# Reshaping a nanobody against 5-hydroxyisourate hydrolase

The target is 5-hydroxyisourate hydrolase: MNTLSSHVLDTTAGAPASGIAITLTSPNGKRYEGETDEDGRCKTWGVERLAAGTYSLRFHCEEYLLFHHGKSFYPFVDIHFILEEDGGHYHVPLLISPFGFSSYRGS

The starting nanobody, numbered sequentially: QVQLVESGGALVQPGGSLRLSCAASGFTLSRYLTRWYRQAPGKEREWVAGMLPNSDKTSYEDSVKGRFTISRDDARNTVYLQMNSLKPEDTAVYYCNVLSKSHYWGQGTQVTVSS

The predicted pose of the binder on its target:
């Protein structure tokens, strides 16, 4: 059984990105919704445990970037990743700026 | 059908104040991200201020922070930019912008800060 968290950092501001809606899509196409908190973190998806398979996170970052920086190259950012059977906890953060992003498997 | 009309641009002296208005028709302004931009001759359009939908949260470009204030009057479906302590570098055409399904722009209003 697996768990998942994310963290969004605004690399232009050098600060966490709060209030970003995130859509988690499971292998069977079911969607769950989360939102980054005041520390830019999202730990809760309305589902406790995740089976193995291919997932995606869609970060709805355009409004955030336009509001804070006045520009965004991205309407959203999609990150696809694989959860293994009994892989434990996965952390999939996003570093975002108006014209660039990075993601990685964190801890 | 969606229309944005800016007004209030004028010639003012350095240190003066001016309030710009952007009246919207064809939609409810408070439901959308609303922003002010400006463009000086020969320069790219630059962001000035923003206001979140259904919220009092505002944001400002660093050079105008503390001098400019964005606000919204829901009854008049109008967004404002109060500009204080105006400087010659604030001279530009000012545009309001609304993000809905797409970006909507007004025609702009000229602000000139000069002796």

Every structure and binding effect described here is a computer prediction, not a measurement.

## CDR2 and the target's F67

What does S59→Y in the binder's CDR2 do? It is predicted to destabilize the complex severely compared with the parent, the best design so far. S59 rests against the target's F67 and hydrogen-bonds to its backbone. With tyrosine, no reliable binding pose emerges, perhaps because the long ring cannot put its hydroxyl where serine's sat.

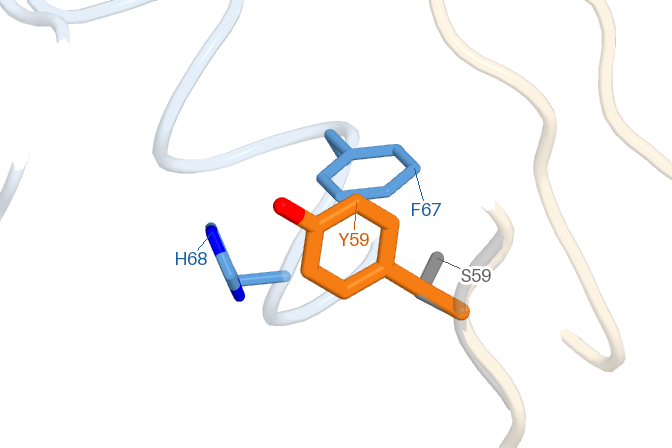
S59→Y laid onto the parent's pose, with the old side chain gray, the new one orange and target residues F67 and H68 blue. In every panel, a dashed line is a polar contact in that particular model; the discussion ignores those that don't recur across predictions.

How does L52→D, also in CDR2, fare? It ranks far lower. L52 lies against the target's F67, whereas the aspartate variant cannot be placed with confidence. A charge is probably a poor partner for that nonpolar ring.

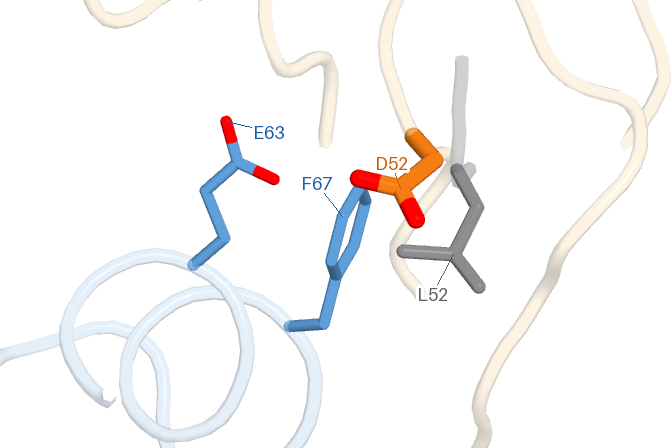
L52→D beside target residues E63 and F67.

What about L52→I? This too underperforms badly in silico, with no dependable pose to preserve the F67 contact. Isoleucine matches leucine in size but branches closer to the backbone, so shape seems to matter as well as polarity.

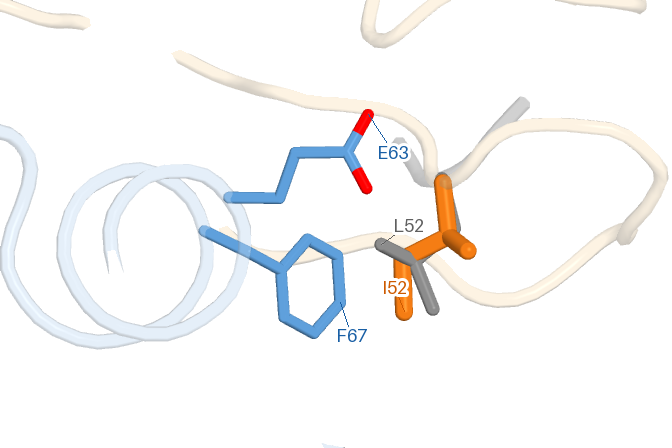
L52→I beside target residues E63 and F67.

And L52→F? The variant is expected to be a much weaker binder. Phenylalanine could in principle stack with the target's F67, yet the pose becomes uncertain. Together, the three replacements suggest a snug fit specific to leucine.

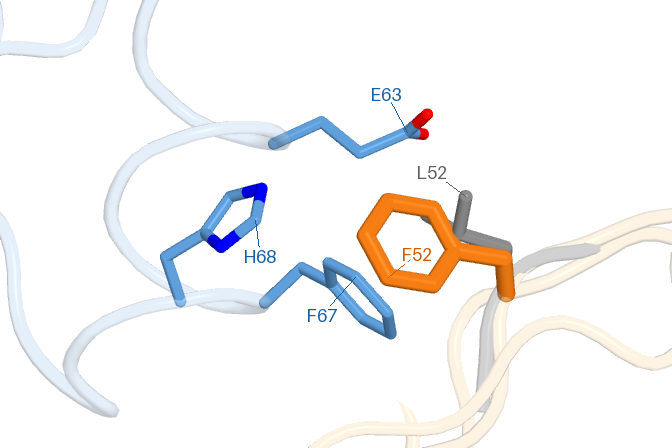
L52→F on the parent's pose, near target residues E63, F67 and H68.

## The binder's loops and the helix around L66

What happens when L33→W, P53→I and L99→H alter all three CDRs? The design ranks far lower. In the parent, L33 nestles among the target's E63, L66 and F67, P53 meets E63, and L99 grazes E62 and L66. Tryptophan may crowd the helix, but the variant has no trustworthy pose and no single mutation can be blamed.

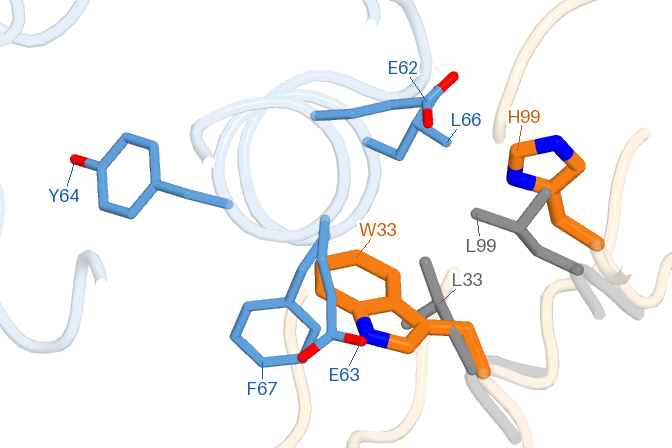
L33→W and L99→H on the parent's pose, near target residues E62, E63, L66 and F67.

How do P53→F, S59→G and L99→N work together? They are predicted to destabilize the complex greatly, leaving its geometry unresolved. Glycine lacks the hydroxyl serine offers the target's F67, and losing proline may loosen CDR2 beside E63. Neither effect can be separated from placing polar asparagine near L66.

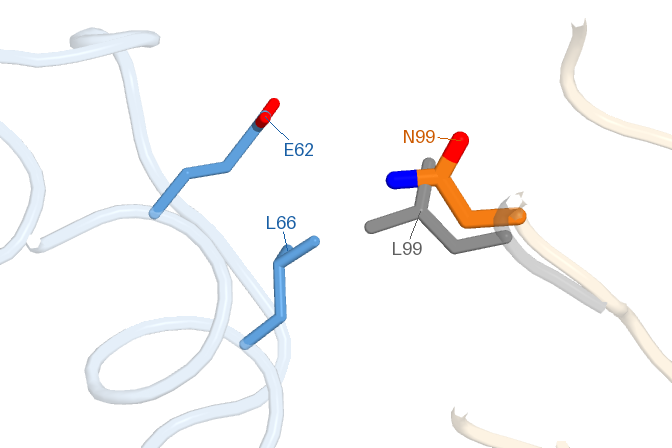
L99→N on the parent's pose, near target residues E62 and L66.

What does R35→V, at the end of CDR1, bring? It ranks higher and becomes the parent. Arginine leaned on the target's L66, while valine makes no lasting target contact. Elsewhere, the binder's H103 gains a hydrogen bond to the target's E62. Removing a long, charged side chain from beside nonpolar L66 may let the interface settle.

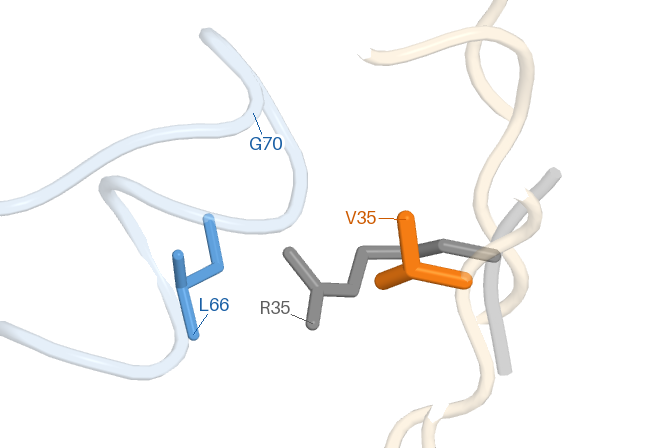
R35→V near target residues L66 and G70.

Where do L33→F, T58→P and L99→G take this parent? They underperform heavily in silico, with no convincing pose. Beforehand, L33 sits against the target's helix, T58 brushes F67, and L99 now presses on E62 and E63. An oversized ring, a proline distorting CDR2 and a missing side chain are all plausible causes.

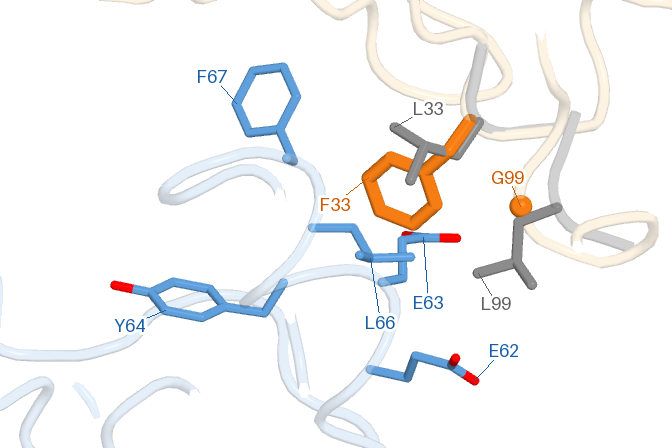
L33→F and L99→G on the parent's pose, near target residues E62, E63, L66 and F67.

What does P53→I do alone? It is expected to give a weaker binder. Proline fits against the target's E63, which isoleucine only skims. The rigid proline ring probably holds CDR2 in a shape that supports this contact.

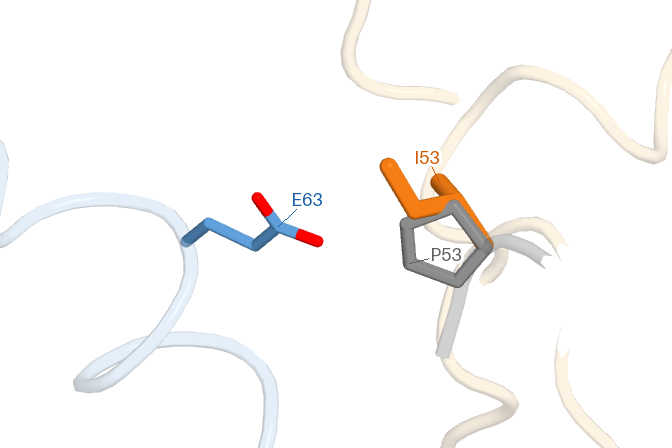
P53→I beside target residue E63.

## CDR1 and its surroundings

How does S30→R in CDR1 compare? It ranks about level, and the parent stays. Neither serine nor arginine keeps in touch with the target, so the added charge has no evident partner.

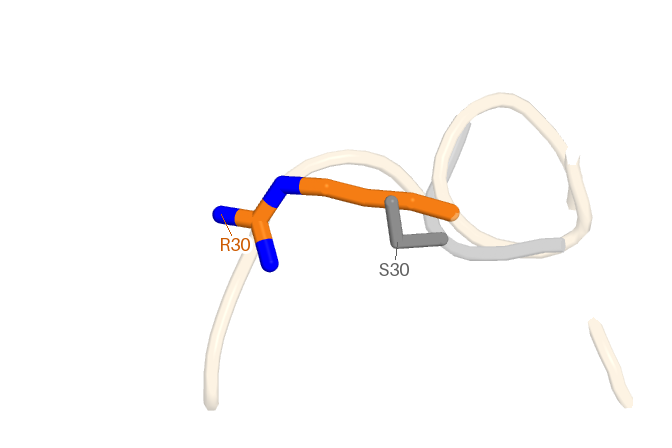
S30→R, with no target residue close enough to draw.

What follows from G50→D, T58→S and L99→K? The trio is predicted to destabilize the complex sharply, and no clear pose remains. The parent's G50 and T58 lightly touch the target's F67, while L99 contacts E62 and E63. Aspartate may force bulk and charge beside F67, though this trial does not isolate it.

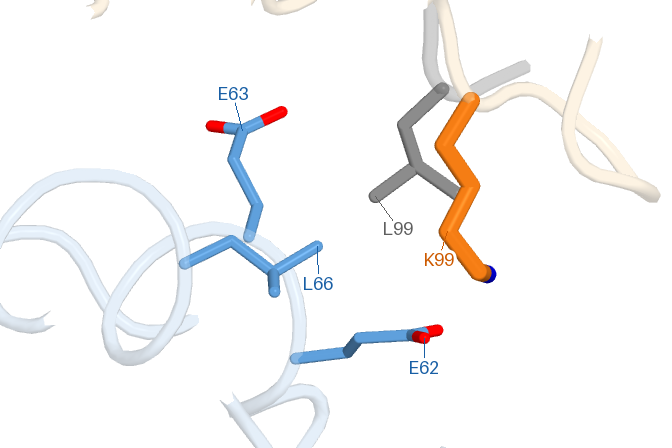
L99→K on the parent's pose, near target residues E62, E63 and L66.

What of L29→I, R31→K and V35→L, all in CDR1? They outperform the parent in silico and are all carried forward. Positions 29 and 31 make no stable target contact before or after. L35 reaches the target's L66, which valine did not, and the binder's H103 trades its E62 hydrogen bond for contact with L66. Nonpolar packing around L66 is a likely explanation, although V35→L is not tested alone.

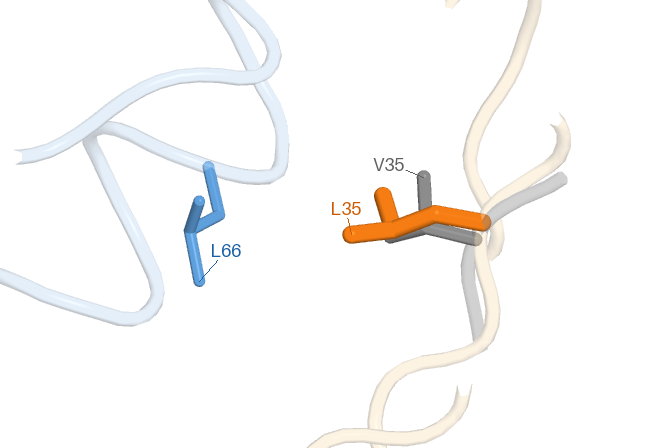
V35→L beside target residue L66.

## The residues around F67 and E62

How does CDR2 respond to G50→W, L52→I and S59→W? The design ranks far lower and has no credible pose. All three original residues border the target's F67, G50 only faintly. Two tryptophans probably overfill this space, S59's hydroxyl is gone, and L52→I has already fared poorly alone.

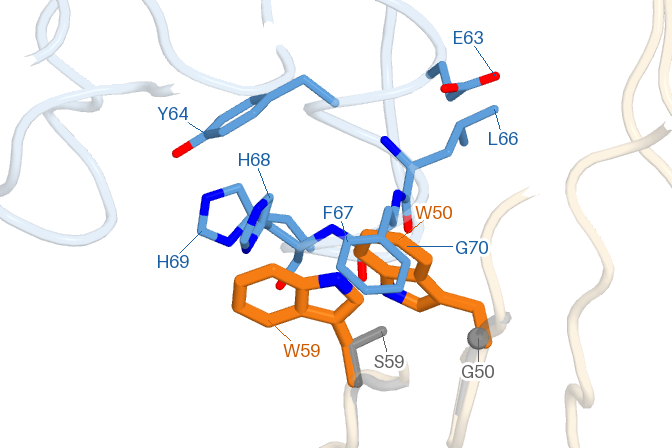
G50→W and S59→W on the parent's pose, near target residues including L66, F67, H68 and G70.

What does reversing a CDR2 charge with K57→E do? Predicted stability is essentially unchanged, so the parent keeps lysine. Glutamate lies against the target's F67, which lysine scarcely reaches, but the closer contact brings no apparent benefit.

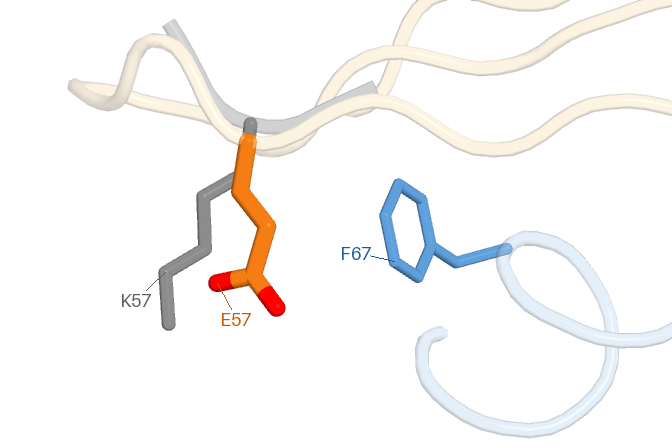
K57→E beside target residue F67.

And removing the neighboring charge with D56→N? The variant performs much like the parent in silico and is not kept. Neither residue engages the target consistently, which may explain the indifference.

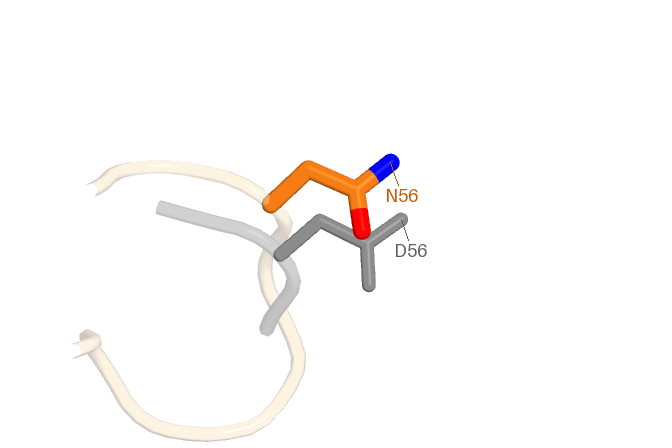
D56→N, with no target residue close enough to draw.

How does S30→R behave in the revised CDR1? Again it ranks about the same and is left behind. Position 30 still has no steady partner on the target with either side chain.

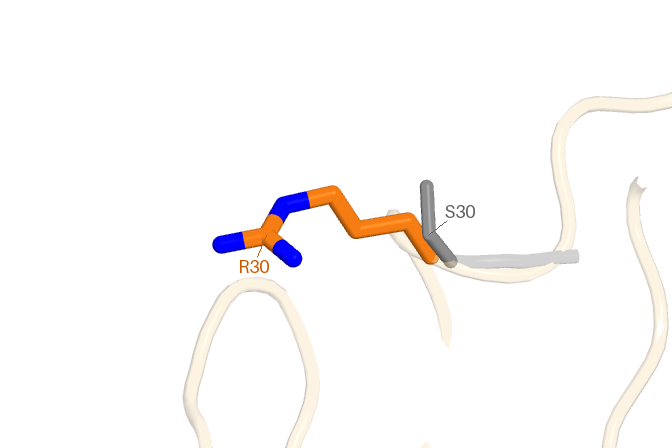
S30→R, with no target residue near enough to appear.

What comes of combining K57→E with L99→K and S100→A in CDR3? The result is expected to be a stronger binder and becomes the parent. Where L99 simply lay against the target's E62 and L66, K99 forms a salt bridge with E62 while still touching L66. E57 settles against F67, position 100 remains without steady contact, and the binder's L33 loses touch with E63.

Since K57→E alone made little difference, the salt bridge is an appealing explanation, but S100→A or the combination could contribute. L99→K also appeared in a much poorer design, where its companions, G50→D and T58→S, may have been the problem.

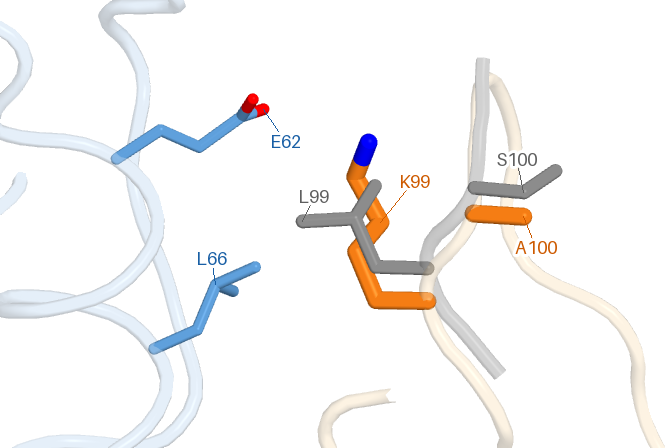
L99→K and S100→A, with target residues E62 and L66.

## The interface as a whole

The best design carries L29→I, R31→K, R35→L (by way of valine), K57→E, L99→K and S100→A. It ranks far higher than the start, and its interface is modelled with confidence.

Its sequence is: QVQLVESGGALVQPGGSLRLSCAASGFTISKYLTLWYRQAPGKEREWVAGMLPNSDETSYEDSVKGRFTISRDDARNTVYLQMNSLKPEDTAVYYCNVKAKSHYWGQGTQVTVSS

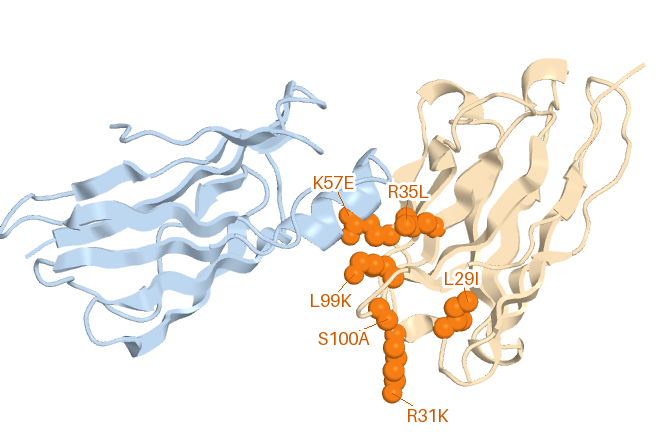
The final complex, with the target pale blue, the binder pale orange and side chains that differ from the start as orange spheres.

The predictions favor a binder that surrounds the target's L66 and F67 with closely fitting, medium-sized nonpolar side chains. Leucines at binder positions 33, 35 and 52 do this, helped by H103 beside L66. They also favor proline at 53 against the target's E63 and a small hydrogen-bonding serine at 59 for the F67 backbone. Lysine appears to suit position 99, offering its charge to E62 and its hydrocarbon stem to L66.

The binder's framework completes the interface, with Y37 hydrogen-bonding to the target's G70 backbone and W47 covering H68 through G70, though neither is varied. The mutations tried singly at binder positions 30, 56 and 57 matter little.

The predictions argue against replacing L52, even with its isomer, against isoleucine at 53, and against bulk at 59. Less certainly, since these come only in combinations, they disfavor aromatic rings at 33 and large or charged residues at 50.